# Tuning an antibody against a Bacillales glyoxalase

The starting design is an antibody Fv that sits across a helix of a Bacillales glyoxalase and the loop that follows it. All structures and binding outcomes here are computed predictions, and none comes from an assay.

Target: MTEYLESIHHVQLAAPVGGEEKARRFYKDILGFTEVEKPAQMRANGGCWFEQGSISLHIGIETPFVPAERAHPALYTSHLEDLAERLQQYQIDVEFDTRYEGYKRFYVYDPFRNRIEILQRES

Starting design: VH: QVQLQQSGAELVKPGASVKLSCTPSGFNSTKYALQWVKQRPEQGLEWIGRIWIVFKSAKYDPKFQGKATITADTSSNTAYLQLSSLTSEDTAVYYCASPFSSKRGSPAFGYWGQGTTVTVSS VL: DIEMTQSPSSLGVSVGEKVTMSCKSSQNLKEYIDNLYALAWYQQKPGQSPKLLIYWASTRYSGVPDRFTGTGSGTDFTLTISSVKAEDLAVYYCQQYQSSIRTFGAGTKLELK

The two are predicted to dock like this:
Amino acid sequence: MTEYLESIHHVQLAAPVGGEEKARRFYKDILGFTEVEKPAQMRANGGCWFEQGSISLHIGIETPFVPAERAHPALYTSHLEDLAERLQQYQIDVEFDTRYEGYKRFYVYDPFRNRIEILQRES
Amino acid sequence: QVQLQQSGAELVKPGASVKLSCTPSGFNSTKYALQWVKQRPEQGLEWIGRIWIVFKSAKYDPKFQGKATITADTSSNTAYLQLSSLTSEDTAVYYCASPFSSKRGSPAFGYWGQGTTVTVSS
Amino acid sequence: DIEMTQSPSSLGVSVGEKVTMSCKSSQNLKEYIDNLYALAWYQQKPGQSPKLLIYWASTRYSGVPDRFTGTGSGTDFTLTISSVKAEDLAVYYCQQYQSSIRTFGAGTKLELK
């Protein structure tokens, strides 16, 4: 059988109108993403595009916006505890979880209440 | 009532090992990394390392690697500092500490244990 | 490691005097949110554990009197006591937490006359 899909190209999350500066504060300033320029044809839609390593993350404007209760991306790191400490130093709560055998992980919420899972292999 | 309860004073001989304990209470201590700090007599403070008790995951200042081992017991919510191959340079007060918050983590060490004195004598 | 240099090493003052002490870091402690700097100040009285006074360079910890003020930016930070009280006899330490490997300054000892 042909393997038609190869990799995740990007993840799209959403924010309410005017959310761009809050997105930059969270994804760029705290999480260390680099903001990248949107294609000219898409700039009028608002929102921000971010990259870090192989991760491409898009924050699109959505009206009305309601965050999903369970749906979320999971982002891999080799610096899980340092990132948790950094988030807490900025007074952003993390929810530690030990139920996924072989992994350390936590959940964090962006300014719009999008749920994000951060995880690392235990070994 | 927030407390970081440390084990009692230790008098030990050079070349031995010692294991100190720190048990937090009165706050949600599992959300923060527990810190260990050394203070030699009439000297300043030195950060040894920290542990996330939830993951038993420790990190050290490189100058304490090989000297200090930080572990945890999740069932008792207790962190430990083991010091090996003791010399007179290890004579110090050892503090545990935790970042603070009423609801969230803090950037600095708001909670400190009472300290454990380790005396290495020949 | 980020090196922290405090001066002076000791300081004699009278009750009611204003005192300042310096802490310098080997690298900029700026965090990119709201001009925050990853620096704390601690007070340690004789025979006691350290106590947090200031974090984020200028924010007083709960219960710390307003006579204690932290200022500074970049690599240069100052702790000021506007009117010293007898109970302020202590050693004062700065600490950086920009790195996961924390480092402290050597301390400034405040002595009352």

Numbering is sequential along each chain. Antibody residues are marked heavy or light, and unmarked residues belong to the target.

Heavy R50, heavy K59 and light R102 pair with the helix's acidic D82 and E85, while light E31 pairs with R86. Hydrophobic residues in CDR-H2 gather around F96, and CDR-H3 lies against Q89 and Q91. Each variant is compared with the reference, the best design so far.

## 1. Heavy V54Y, heavy S57Q and light Y32K

Heavy V54 rests on F96, heavy S57 hydrogen-bonds to E81, and light Y32 grazes D29. Against the starting reference, this variant likely loses on binding by a wide margin. No reliable pose emerges. The larger heavy-chain residues may crowd the interface, but no single mutation can be blamed.

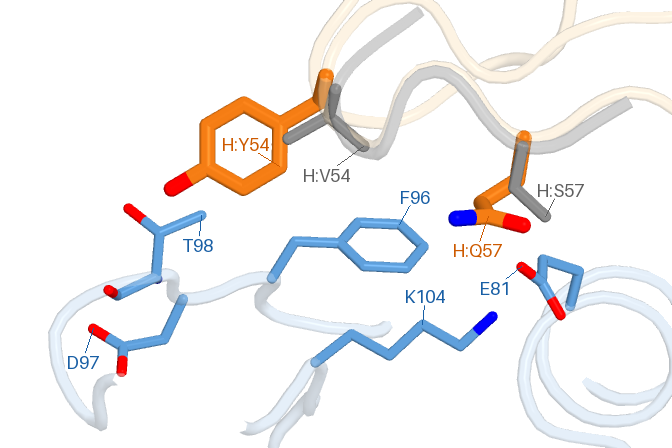
Heavy V54Y and S57Q near target E81, F96 and T98, with old side chains gray, new ones orange and target residues blue. Only one of the repeated predictions is pictured each time, with dashes for its possible hydrogen bonds; the text counts only contacts that most of the models share.

## 2. Heavy S101T

Heavy S101, in CDR-H3, has no lasting target contact. Swapped into the reference, threonine impairs predicted binding. The pose is uncertain, so contacts cannot explain the loss.

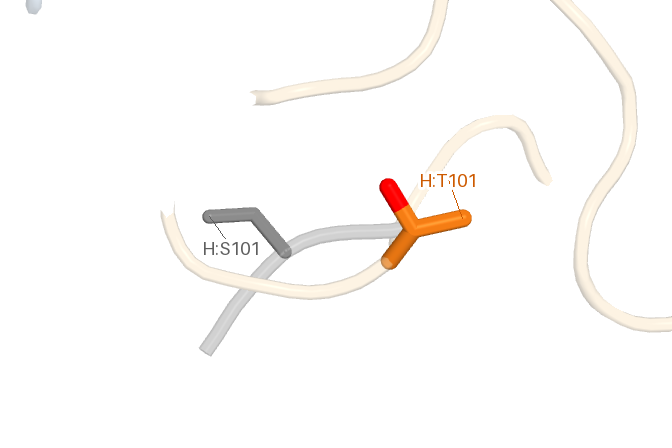
Heavy S101T, with no target residue close enough to draw.

## 3. Heavy W52F

Heavy W52, in CDR-H2, lies against E81, A84, E85 and F96. In this variant, the antibody's predicted hold is much stronger.

Phenylalanine gives up A84 but keeps the other contacts, and heavy R50 gains a salt bridge to E85. The smaller ring may let the acidic helix settle closer to that arginine. This variant becomes the reference.

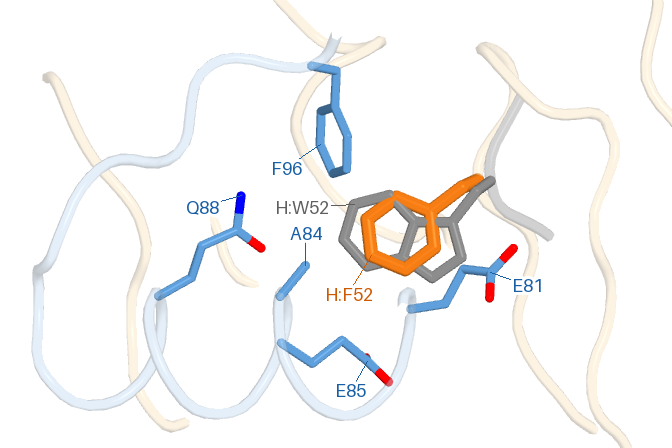
Heavy W52F among target E81, A84, E85 and F96.

## 4. Heavy R50A, heavy S106G and light Y97F

Heavy R50 forms salt bridges with D82 and E85. Heavy S106 brushes Q88 and Q89, and light Y97 brushes Q89. Carrying these mutations, the antibody is predicted to bind far worse than the reference.

Neither new heavy residue holds the target, while light F97 makes a backbone hydrogen bond with Q89. Losing the arginine's charge pairs is a plausible cause, though it is not tested alone.

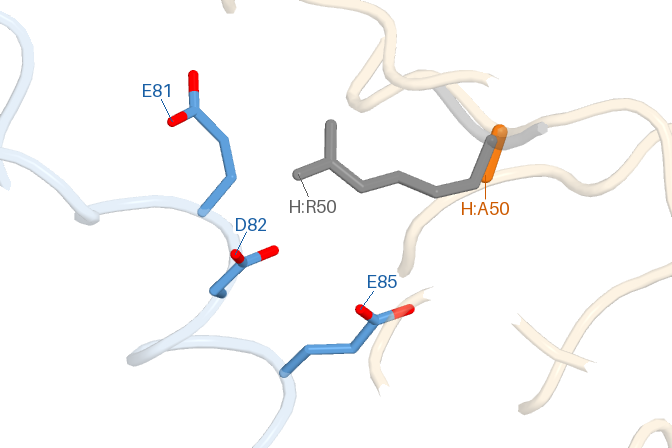
Heavy R50A opposite target E81, D82 and E85.

## 5. Heavy Y32F

Heavy Y32, in CDR-H1, leans on Q88, and this mutation removes only its hydroxyl. Predicted binding suffers badly. No dependable pose shows why, but the result suggests that the ring's polar tip matters.

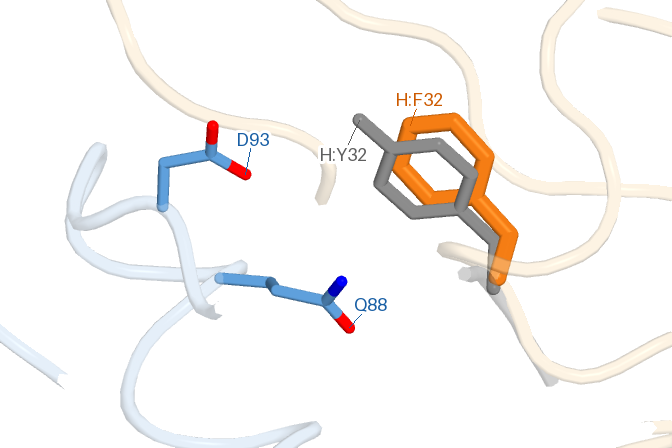
Heavy Y32F near target Q88 and D93.

## 6. Light I33V

Light I33, in CDR-L1, touches the target in the starting design but has no steady contact in the current reference. Against that reference, valine likely wins on binding.

Light V33 nestles against R25, D29, I30 and Y90, the patch isoleucine originally occupied. Being a carbon shorter may help it fit the present pose. The mutation is carried forward.

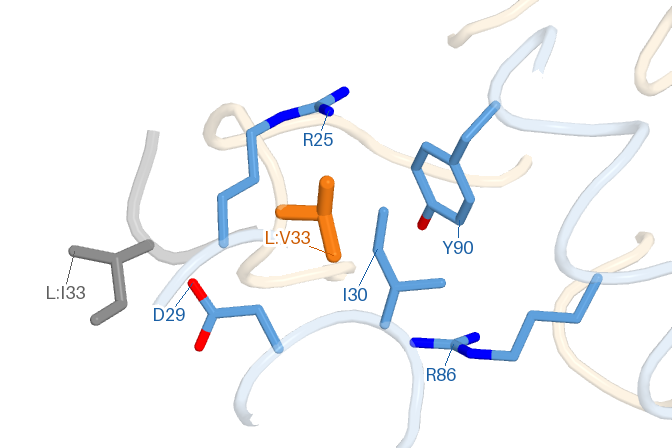
Light I33V near target R25, D29, I30 and Y90, with the old binder laid onto the new pose.

## 7. Light E31T

Light E31, also in CDR-L1, forms a salt bridge with R86 and a hydrogen bond with Y90. Placed in the reference, threonine sharply impairs modelled binding.

It only skims Y90. Heavy K31 and light Y32 gain contacts, while heavy A33, heavy R104 and light V33 lose some. A short, neutral side chain probably cannot replace glutamate's reach and charge.

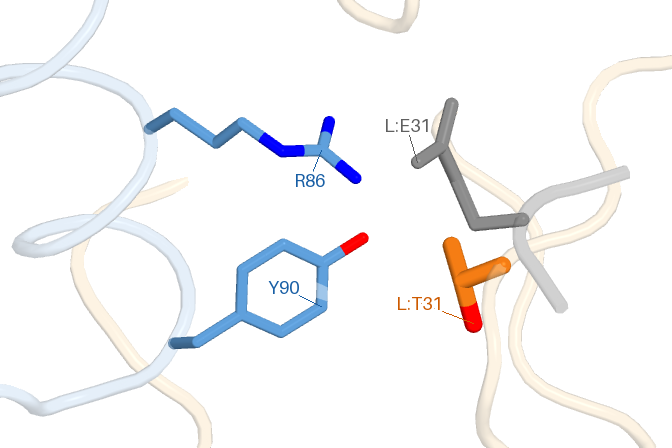
Light E31T beside target R86 and Y90.

## 8. Heavy R104N, heavy A108G and light K30R

Heavy R104, in CDR-H3, hydrogen-bonds to the Q91 backbone. Heavy A108 and light K30 make no stable contact. In this variant, the computed hold on the target is stronger.

Heavy N104 lies against Q91 and D93, while the other new residues remain unengaged. Heavy G105 gains a backbone hydrogen bond to Q91, and heavy K31 a salt bridge to D93. A less bulky, more flexible CDR-H3 may seat better, but the credit cannot be divided. All three mutations enter the reference.

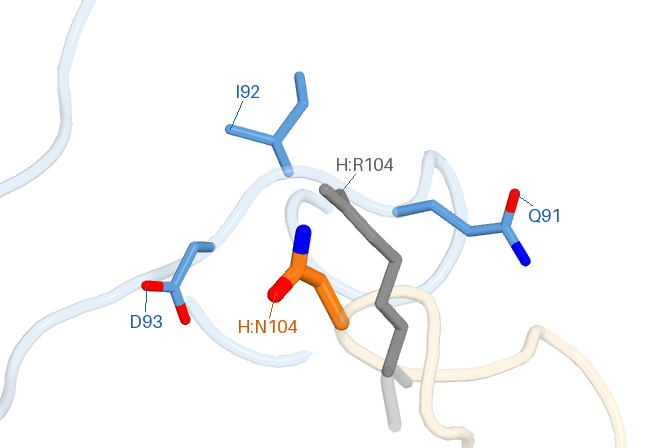
Heavy R104N alongside target Q91, I92 and D93.

## 9. Heavy K31G

Heavy K31, in CDR-H1, pairs with D93 and makes a backbone hydrogen bond to Q88. Carrying glycine, the antibody is expected to bind worse than the reference.

The backbone bond survives, but the salt bridge goes, as does packing of heavy N104 on D93 and heavy R50 on E85. The lysine's charge probably helps anchor this target loop.

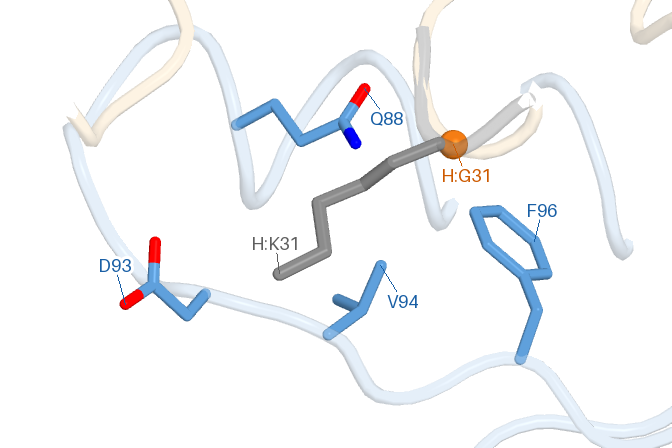
Heavy K31G near target Q88, D93, V94 and F96.

## 10. Heavy Y32V

Here the tyrosine resting on Q88 gives way to a small, branched side chain. Modelled binding suffers.

Valine makes no steady contact, the heavy K31 bridge to D93 disappears, and heavy R50 and heavy N104 lose some packing. Tyrosine may therefore support neighbouring contacts as well as its own.

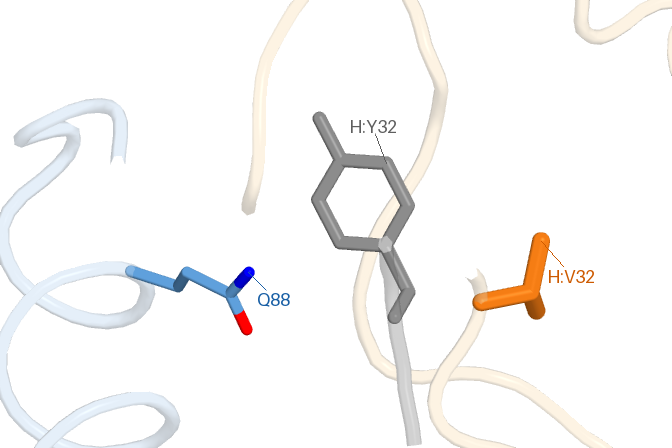
Heavy Y32V beside target Q88.

## 11. Light R102K

Light R102, in CDR-L3, forms a salt bridge with E85. Against the reference, lysine likely ties on binding.

It only grazes E85 and Q89. The bridge may be dispensable because heavy R50 also pairs with E85. The reference keeps arginine.

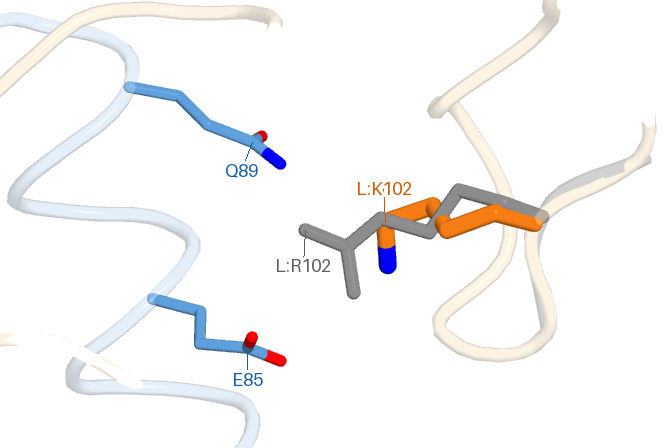
Light R102K near target E85 and Q89.

## 12. Heavy V54I

Heavy V54, in CDR-H2, sits against F96. Swapped into the reference, isoleucine does not appreciably alter predicted binding.

It touches T98 instead, apparently trading one modest contact for another. Valine stays.

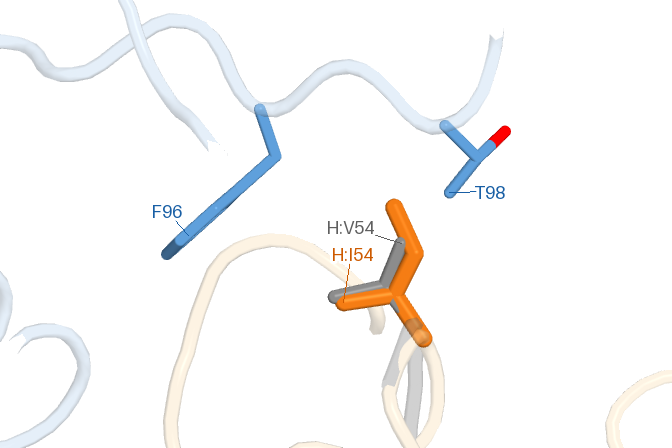
Heavy V54I beside target F96 and T98.

## 13. Heavy P107R

Heavy P107, in CDR-H3, presses against Q89. In the arginine variant, the predicted hold is much weaker.

Arginine lies against Q91 instead. Heavy N104 loses its packing there, and heavy A33 and heavy R50 lose theirs on E85. Compact, rigid proline probably maintains a loop shape that the long side chain disturbs.

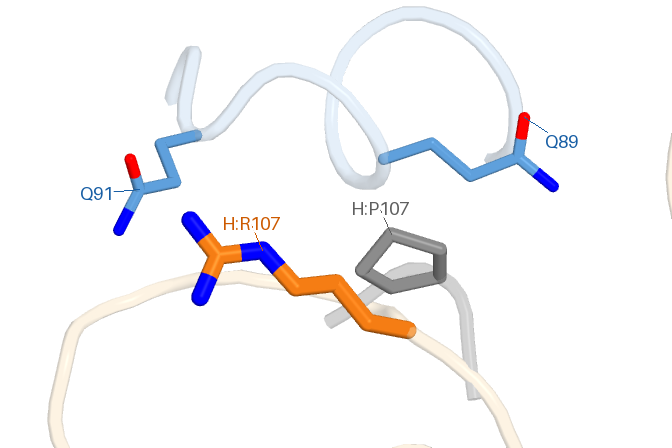
Heavy P107R near target Q89 and Q91.

## 14. Heavy F52W, heavy S57D and heavy K103R

Heavy F52 contacts E81, E85 and F96, heavy S57 hydrogen-bonds to E81, and heavy K103 brushes Q91. With these mutations, the antibody is predicted to bind far worse than the reference.

Tryptophan adds A84 and Q88 to its contacts, but heavy R50 loses its E85 bridge, mirroring variant 3. Heavy D57 pairs with target K104 yet puts negative charge beside E81. Heavy R103 has no lasting contact. Both ring bulk and charge repulsion may contribute.

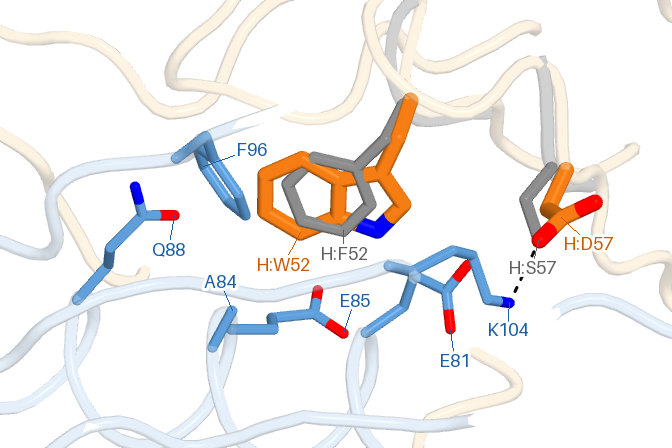
Heavy F52W and S57D among target E81, E85, F96 and K104.

## 15. Heavy Y32Q

This mutation replaces the ring lying on Q88 with a flexible amide. Computed binding suffers.

Glutamine scarcely reaches Q88, heavy K31 loses its D93 bridge, and heavy N104 no longer rests on Q91 or D93. Taken with the phenylalanine and valine variants, this suggests the position needs both ring and hydroxyl.

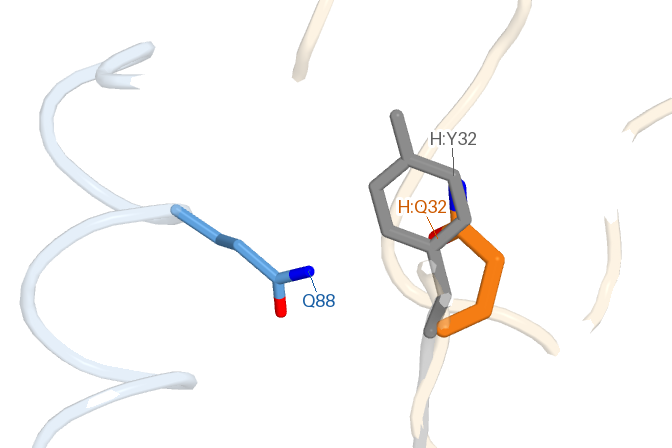
Heavy Y32Q beside target Q88.

## 16. Heavy R50K, heavy K103N and light L36I

Heavy R50 bridges D82 and E85, while heavy K103 skims Q91 and light L36 skims Y90. Against the reference, this variant likely loses heavily on binding.

Heavy K50 keeps E85 but misses D82. Heavy N103 makes no steady contact, light I36 still skims Y90, and packing is lost elsewhere on E81, E85 and Q91. Arginine's broad charged group may span both acids where lysine cannot, although the accompanying mutations could share the blame.

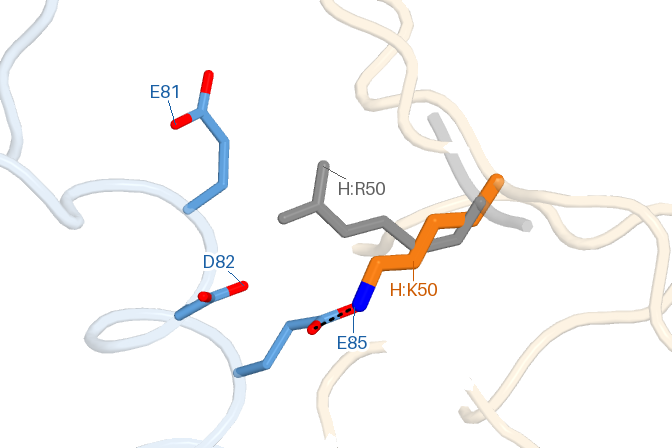
Heavy R50K opposite target E81, D82 and E85.

## The final design and what this target wants

The best design is variant 8, which carries heavy W52F, R104N and A108G with light K30R and I33V. It is predicted to bind far better than the start, and its interface is modelled with confidence.

Final design: VH: QVQLQQSGAELVKPGASVKLSCTPSGFNSTKYALQWVKQRPEQGLEWIGRIFIVFKSAKYDPKFQGKATITADTSSNTAYLQLSSLTSEDTAVYYCASPFSSKNGSPGFGYWGQGTTVTVSS VL: DIEMTQSPSSLGVSVGEKVTMSCKSSQNLREYVDNLYALAWYQQKPGQSPKLLIYWASTRYSGVPDRFTGTGSGTDFTLTISSVKAEDLAVYYCQQYQSSIRTFGAGTKLELK

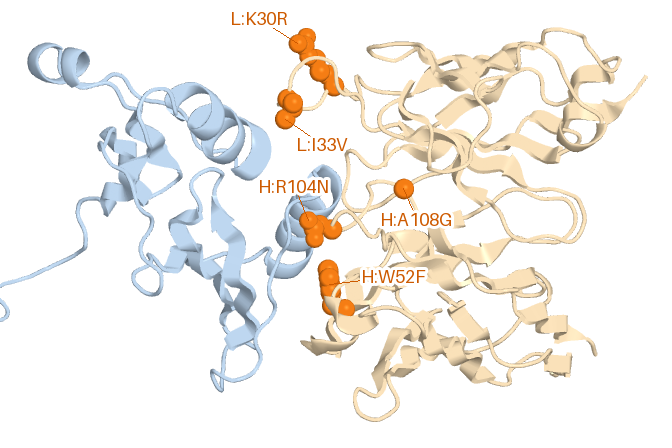
The final complex, with the target pale blue, the binder pale orange and side chains that differ from the start as orange spheres.

The predictions favor complementary charges along the helix and its following loop: arginine at heavy 50 for D82 and E85, lysine at heavy 31 for D93, and glutamate at light 31 for R86. Heavy K59 on D82 and heavy F55 around F96 also belong to the interface, though neither is varied.

For packing, they favor fit over size, with phenylalanine at heavy 52, valine at light 33, tyrosine at heavy 32 and proline at heavy 107. Asparagine at heavy 104 and serine at heavy 57 look suitable, but only on the evidence of combined mutations. Heavy 54 and light 102 tolerate conservative swaps.

The predictions argue against removing the key charge pairs, replacing heavy Y32 or putting threonine at heavy 101. More tentatively, they discourage much added bulk in CDR-H2 and an acidic side chain beside target E81.